# Editing a helical minibinder against a CP4-like integrase

The starting design was a 91-residue minibinder with four helices, set against a stretch of strands and loops on a CP4-like integrase from Enterobacteriaceae.

Target sequence: MKLNARQVDTAKPREKAYQLADGAGLYLEVVPSGSRYWRMKYRFNGKEKRMAFGVYPAVSLAQARALRNKAKKKLAEGIDPSFAKK

Starting binder: QPSDAQQLRDFLRRLGPDEMGGGLASQIAALIRHVPPGELREFQRAFERDTRRQRRRVARSTHPLAARALRELDRATREARRLLRRLLREQ

Predicted complex (target, then binder):
């Protein structure tokens, strides 16, 4: 399911942290304090892994998607994006 | 809505050693550039407190990637500190 900017901007904190998926492994994590930040879940060498992309709104939805696409490109090249520079 | 300082605290506290990679400096820098100029001094105090706290957490960790995570955190902290000091001088 694909997020829109309104869903990201209006996401409200809950008692426990929760996630809103954008697709292709990208999701927004919303923590009880109300902080929102971007992560990507992916697989590399048979293992499920995740990496962080930064804090919303300093990192926008568009920027988070660009970071995911760059990470996906590294994965297609056989490179773990967690260890790649930039 | 949480402050930029609270967002930094939450971000650093919730990063596992496996997530402290080469992009960490850029992730912190993006947040710093979001901080209003008038709030930079308060943010700097939170930055030093919370990076020190997280450094202790990673240094004590038994995670297989803890050594790498510590190096990445130290590098990111140095880079972010330089940026903060520059922005404070420029205002």
């Amino acid at each position: 399911m694909k997020l829109n900017a309104r869903q990201v901007d209006t996401a409200k904190p809950r008692e426990k942290a929760y996630q809103l998926a954008d697709g292709a492994g990208l999701y927004l994590e919303v923590v009880p304090s109300g902080s929102r930040y971007w992560r990507m879940k992916y697989r590399f060498n048979g293992k499920e892994k995740r990496m962080a992309f930064g804090v919303y709104p300093a990192v926008s939805l568009a920027q988070a998607r660009a970071l995911r696409n760059k990470a996906k490109k590294k994965l297609a090249e056989g490179i773990d994006p967690s260890f790649a520079k930039k | 809505q949480p402050s930029d300082a609270q967002q930094l605290r939450d971000f650093l506290r919730r990063l596992g050693p496996d997530e402290m990679g080469g992009g960490l400096a850029s992730q912190i820098a993006a947040l710093i550039r979001h901080v209003p100029p008038g709030e930079l001094r308060e943010f700097q105090r939170a930055f030093e407190r919370d990076t020190r706290r997280q450094r202790r957490r990673v240094a004590r960790s038994t995670h297989p990637l803890a050594a790498r995570a510590l190096r990445e955190l130290d590098r990111a902290t140095r880079e972010a500190r330089r940026l903060l000091r520059r922005l404070l001088r420029e205002q």

Every structure and binding effect here came from computational prediction, not from measurement.

Binder helix 1 lay across the target's strands, with Asp10 at target Ser33 and Ser35, and Phe11 and Arg14 flanking target Tyr37. In the following loop, Glu19 paired with target arginines. On helix 2, Gln27 hydrogen-bonded to the backbone of target Ala52, while Arg68 on helix 4 rested against target Phe83.

Each design was compared with the template, meaning the best design up to that point. All edits were to the binder.

## The helices and the N-terminus

The first design carried p.Glu72Gly, and the predicted verdict was detrimental. Neither residue made steady contact with the target from this helix 4 position. Glycine's flexibility may have loosened the helix, but the contacts offered no explanation.

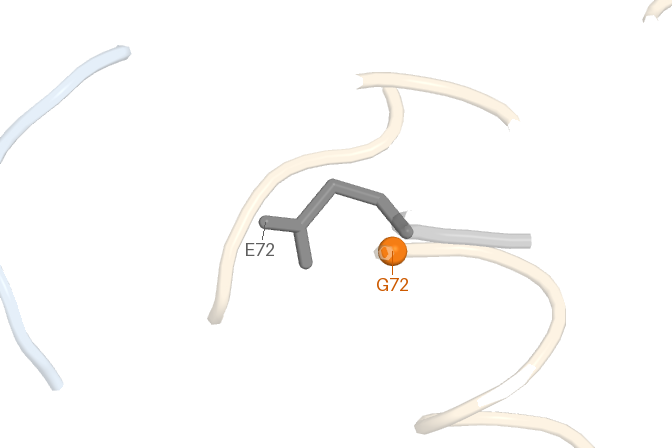
The p.Glu72Gly site, with no target residue nearby; close-ups show old side chains in gray, new ones in orange and target residues in blue. These views use one predicted model apiece and draw its polar contacts as dashes; the text counts only contacts that most of the models share.

The p.Asp10Glu design was predicted to perform on par with the template. The longer acid kept the hydrogen bonds to target Ser33 and Ser35 and added one to target Tyr37, but lost the packing against target Val31 and Ser35. Binder Phe11 gained a backbone hydrogen bond to Tyr37, while binder Arg14 lost contact with it. These changes apparently canceled out, and Asp10 stayed.

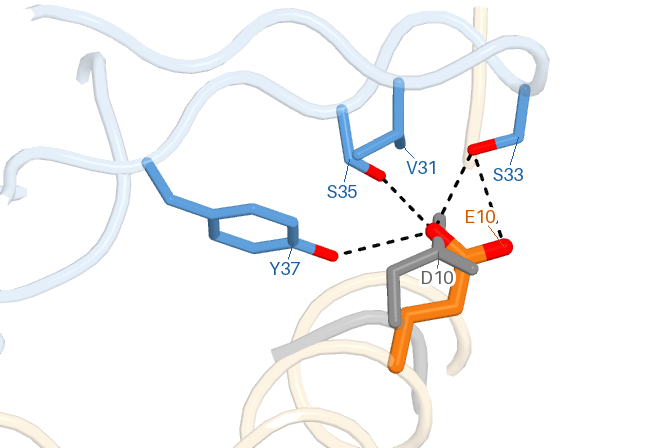
p.Asp10Glu with target Val31, Ser33, Ser35 and Tyr37.

The combination p.Pro2Asp/p.Gln7Met/p.Phe11Tyr/p.Arg68Glu strongly disfavored binding in the model, which could no longer place the binder reliably. Binder Pro2 had rested on target Gly34 and Ser35, Gln7 on Val55, Phe11 on a patch including Tyr37, and Arg68 on Phe83. With all those sites changed together, no single edit could be blamed.

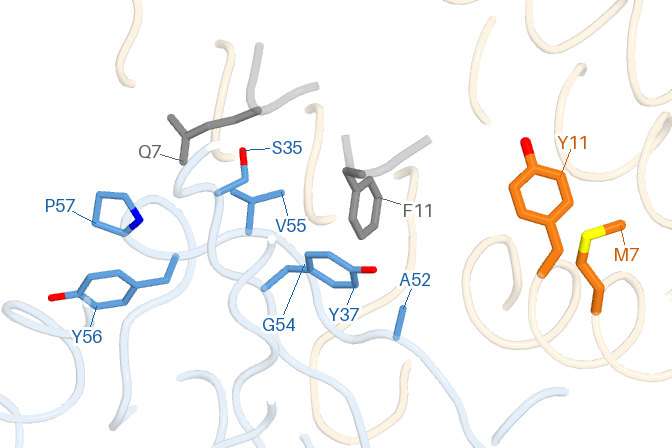
p.Phe11Tyr and p.Gln7Met laid onto the template's pose, near target Tyr37, Ala52, Gly54 and Val55.

The short version for p.Ala30Leu: no change expected. On helix 2, leucine only grazed target Ala58 and Val59, as alanine had, so the extra hydrophobic bulk seemingly found little to bury. Binder Gln6 settled against target Ser33, without evident benefit.

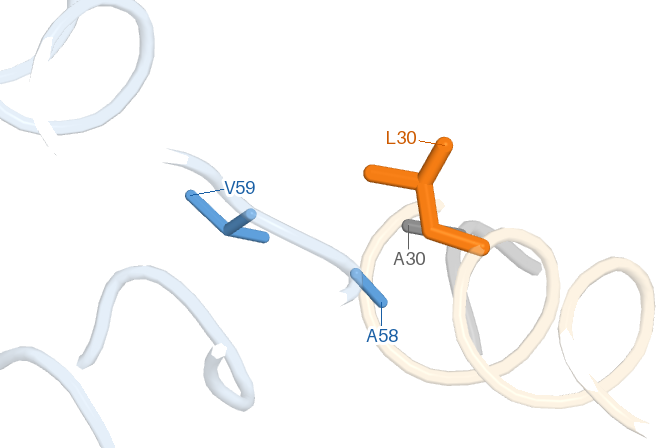
p.Ala30Leu beside target Ala58 and Val59.

With p.Gln1Leu/p.Pro2Glu/p.Leu15Tyr/p.Arg68Ile, the binder was predicted to be far looser, and no dependable pose emerged. Binder Gln1 had only brushed target Arg36, and Leu15 target Arg39 and Ala52. Pro2 and Arg68 had made firmer contacts and were also replaced in the previous combination, making them suspects, though neither was isolated here.

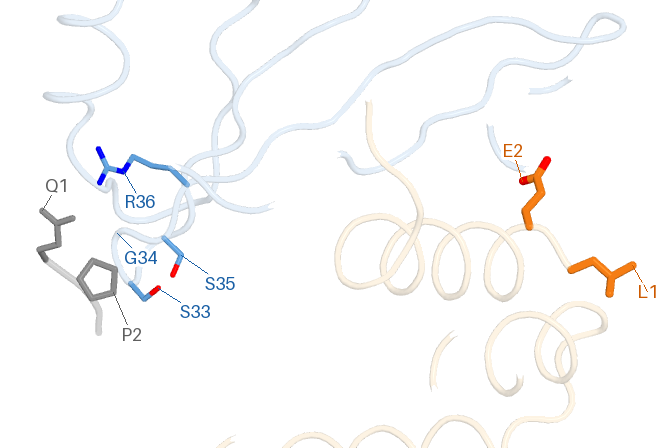
p.Pro2Glu and p.Gln1Leu laid onto the template's pose, beside target Ser33, Gly34, Ser35 and Arg36.

## Around the target's serines, Phe83 and arginines

For p.Asp10Asn, the computed verdict was severely detrimental. The model could not settle on a pose. Asparagine is about the size of aspartate, but swaps a charged oxygen for an amide NH2. Since glutamate had been tolerated, the hydroxyls of target Ser33 and Ser35 probably favored a carboxylate as their hydrogen-bond acceptor.

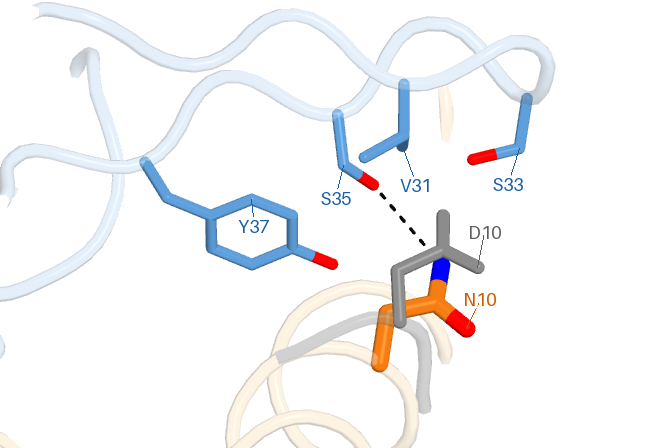
p.Asp10Asn with target Val31, Ser33, Ser35 and Tyr37.

The p.Gln6Asp design was predicted to perform worse than the template. Glutamine on helix 1 had lightly touched target Ser33 and Ser35, whereas aspartate reached only Ser35. That small difference hardly explained the result. Aspartate's poorer helix propensity, or repulsion from binder Asp10 a turn away, may have contributed.

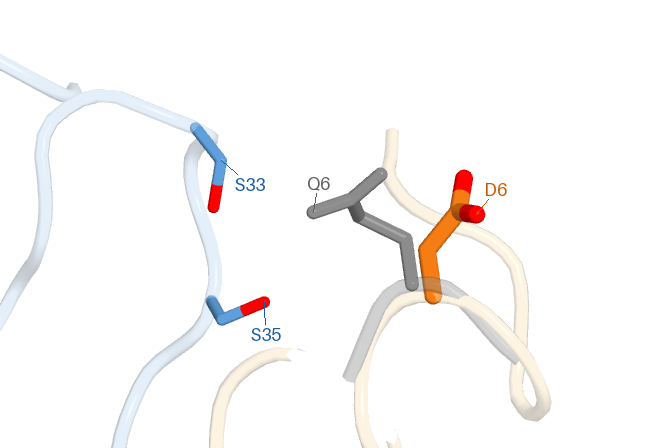
p.Gln6Asp near target Ser33 and Ser35.

Taken alone, p.Arg68Leu heavily disfavored modelled binding, leaving no trustworthy pose. Arginine had lain against target Phe83, and its long, flat-tipped, positive side chain suits an aromatic ring. Leucine's hydrophobicity was apparently no substitute. Losing this arginine might also have been enough to sink both earlier combinations.

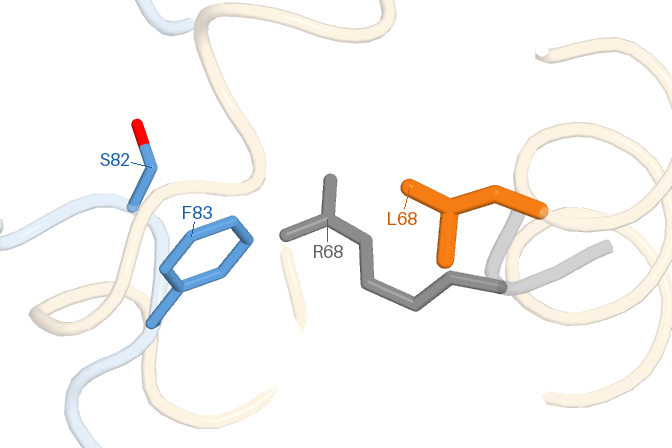
p.Arg68Leu laid onto the template's pose, by target Ser82 and Phe83.

In brief, p.Glu19Asp gave much worse predicted binding. From the loop after helix 1, glutamate had formed salt bridges with target Arg39 and Arg50 and also lain against Arg50. Aspartate retained only the Arg39 bridge. It had the same charge but, one methylene shorter, apparently could not serve both arginines.

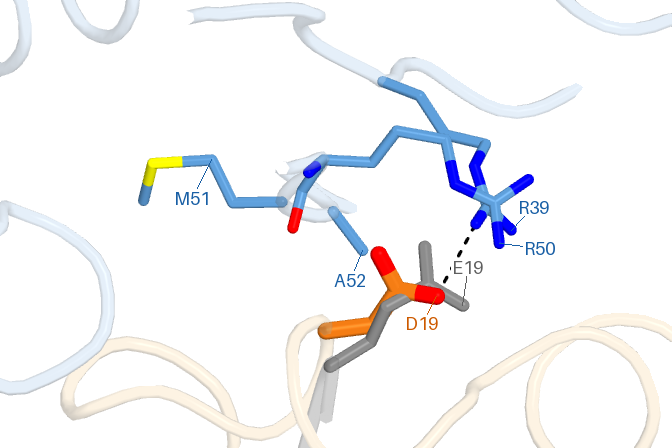
p.Glu19Asp with target Arg39, Arg50, Met51 and Ala52.

## Helix 1 and the patch around target Val55

On its own, p.Phe11Tyr was expected to make a tighter binder. The ring still sat against target Tyr37, Ala52, Gly54 and Val55, and the residue now hydrogen-bonded to the Gly54 backbone. The added hydroxyl probably satisfied an exposed backbone group without sacrificing packing. This design became the template.

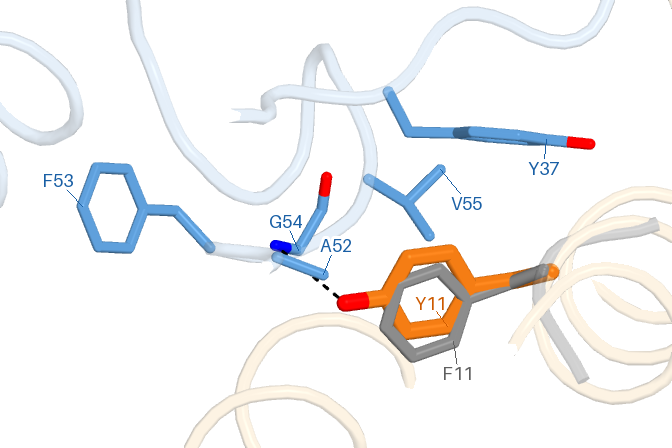
p.Phe11Tyr against target Tyr37, Ala52, Phe53, Gly54 and Val55.

Next came p.Gln7Met/p.Asp50Glu/p.Glu72Gly/p.Glu90Ala, and the predicted verdict was beneficial. Only binder position 7 steadily touched the target, with methionine replacing glutamine against target Val55. A nonpolar side chain plausibly suited valine better, but no design isolated that edit. The other sites, on helices 3 and 4, included the glycine that had been unfavorable alone. All four edits entered the template.

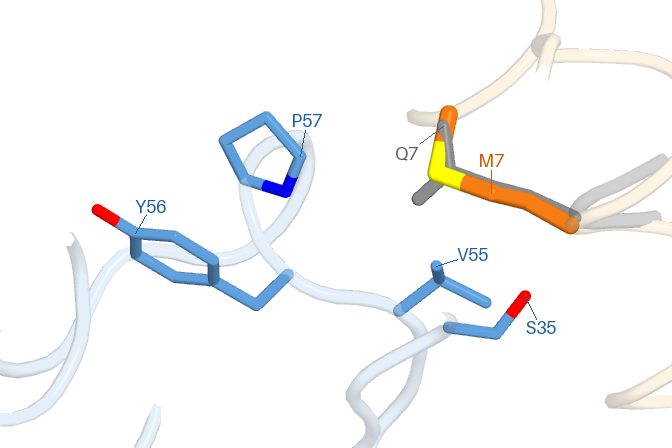
p.Gln7Met near target Ser35, Val55, Tyr56 and Pro57.

## The N-terminus and the end of helix 1

In the prediction, p.Gln1Gly performed about as well as the template. Glycine gave up glutamine's glancing contact with target Arg36, which apparently mattered little. The edit was not kept.

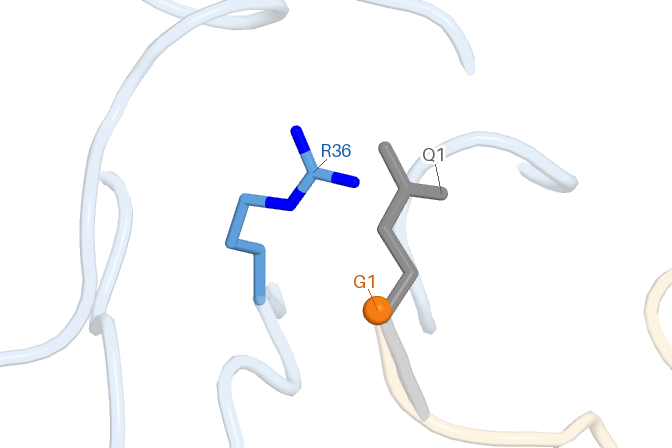
p.Gln1Gly beside target Arg36.

The edit p.Arg14Ser sharply disfavored predicted binding. Arginine had formed a salt bridge with target Glu29, lain against target Val31 and Tyr37, and made a backbone hydrogen bond with target Arg39. With serine, the binder adopted a different pose, in which residue 14 touched target Met51 and hydrogen-bonded to the Ala52 backbone. Arginine's reach and charge had probably helped hold helix 1 in register.

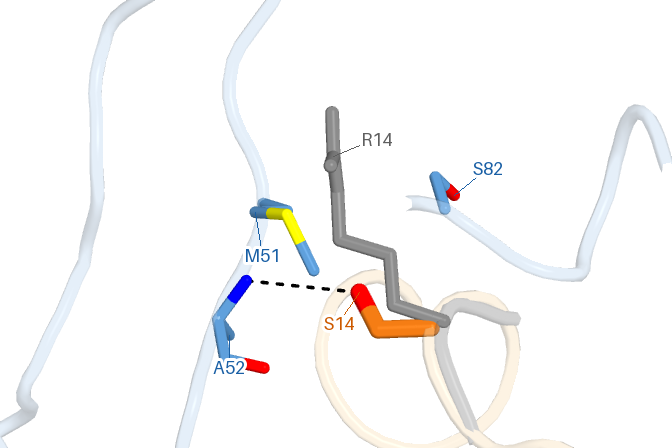
p.Arg14Ser with the old binder laid onto the new pose, showing target Met51, Ala52 and Ser82.

## Helices 3 and 2

The short version for p.Glu42Arg: far worse binding expected. No reliable pose remained, although this helix 3 glutamate had made no steady target contact. The contacts did not explain the result. Reversing the charge might have disturbed the already arginine-rich binder.

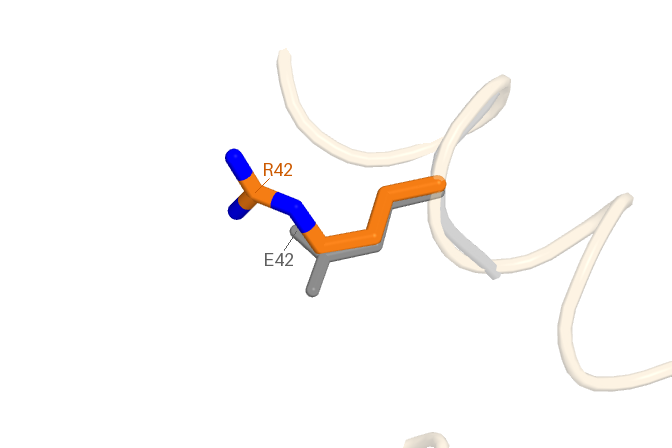
p.Glu42Arg laid onto the template's pose, with no target residue close enough to draw.

With p.Gly23Ser, the binder was predicted to be neither tighter nor looser. Neither residue engaged the target steadily from this spot early in helix 2, and a small side chain seemed tolerable. The template kept glycine.

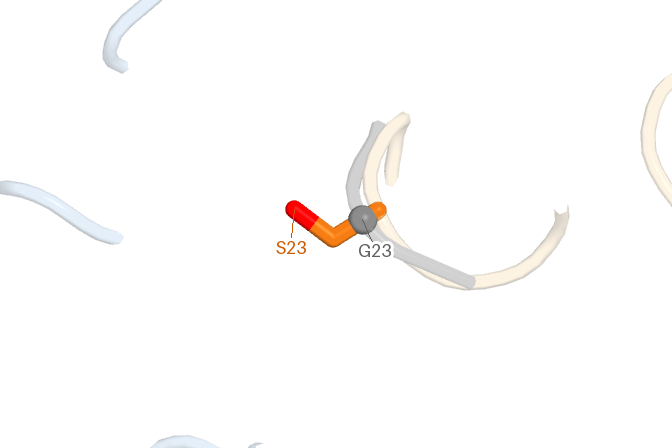
p.Gly23Ser, with no target residue in range.

For p.Leu31Ile, the computed verdict was strongly detrimental. Leucine had rested on target Ala58, while isoleucine met target Val55 instead. The two are equal in size, but isoleucine branches next to the backbone, which may have upset how helix 2 packed.

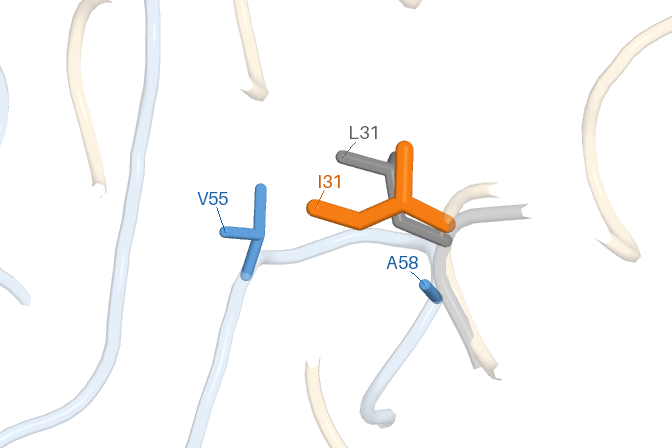
p.Leu31Ile with target Val55 and Ala58.

## The start of helix 1

The p.Met7Pro design was predicted to perform far below the template. Methionine's packing on target Val55 dwindled to faint contact with Val55 and Ser35, and binder Pro2 left target Gly34. Binder Ala30 and Leu31 gained contacts with target Ala58 and Val55, respectively, without compensating. Proline lacks a backbone NH and probably distorted the helix, besides shortening the side chain.

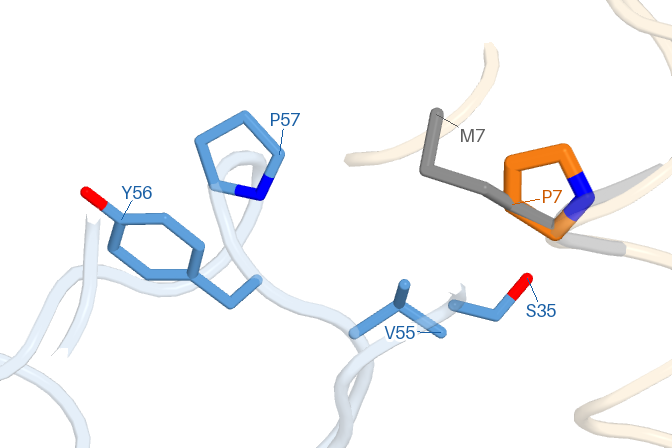
p.Met7Pro near target Ser35, Val55, Tyr56 and Pro57.

The edit p.Asp4Tyr favored binding in the model. Aspartate had made no steady target contact, and tyrosine only skimmed target Pro57. Binder Leu31 added packing on target Val55 while keeping Ala58, and binder His34 let go of Pro57. The gain may have reflected that resettling more than the ring's own contact. The edit was kept.

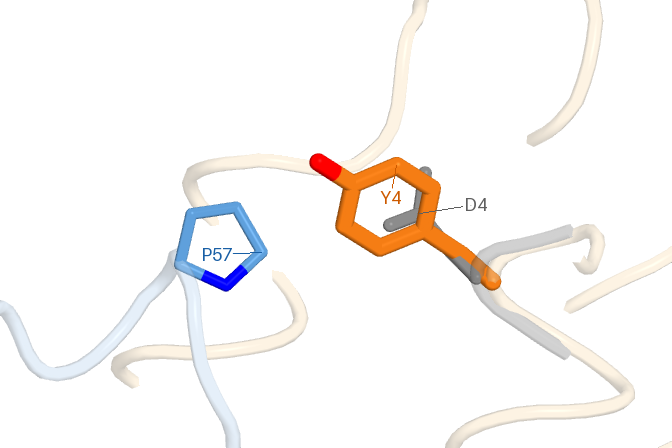
p.Asp4Tyr beside target Pro57.

## The resulting interface

That last design was the best overall, carrying p.Asp4Tyr/p.Gln7Met/p.Phe11Tyr/p.Asp50Glu/p.Glu72Gly/p.Glu90Ala. It had a confidently modelled interface and was predicted to bind far better than the starting design.

Final binder: QPSYAQMLRDYLRRLGPDEMGGGLASQIAALIRHVPPGELREFQRAFERETRRQRRRVARSTHPLAARALRGLDRATREARRLLRRLLRAQ

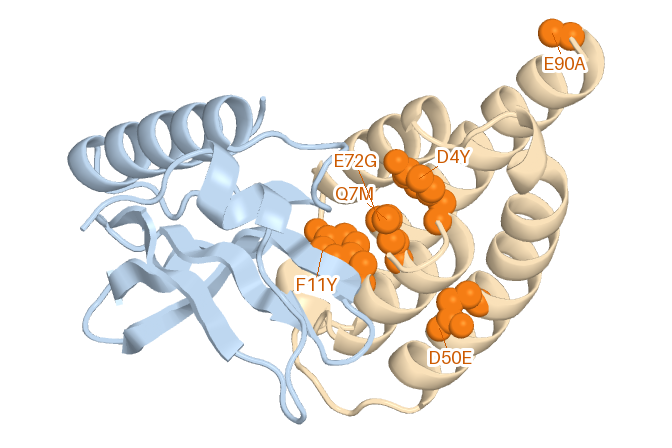
The final complex, with the target in pale blue, the binder in pale orange and side chains that differ from the start as orange spheres.

## What this target wanted from a binder

On binder helix 1, the predictions favored an acid at 10 for target Ser33 and Ser35, tyrosine at 11 for the Tyr37 patch and Gly54 backbone, and arginine at 14 across Val31 and Tyr37. Tyrosine at 4 helped, and methionine at 7 suited target Val55, though its individual contribution remained unresolved.

Elsewhere, they favored glutamate at binder 19 to reach both target Arg39 and Arg50, leucine at 31 against Val55 and Ala58, and arginine at 68, which ended up on Phe83 and hydrogen-bonded to the Ser82 backbone. Binder Pro2, Gln27, His34 and Leu65 also lined the interface, but were never tested alone.

The predictions argued against neutralizing binder Asp10, shortening Arg14 or Glu19, and placing aspartate at 6, proline at 7, isoleucine at 31 or leucine at 68. Positions 1, 23 and 30 tolerated the edits tried, but distance from the target was no guarantee of safety, as the charge reversal at 42 showed.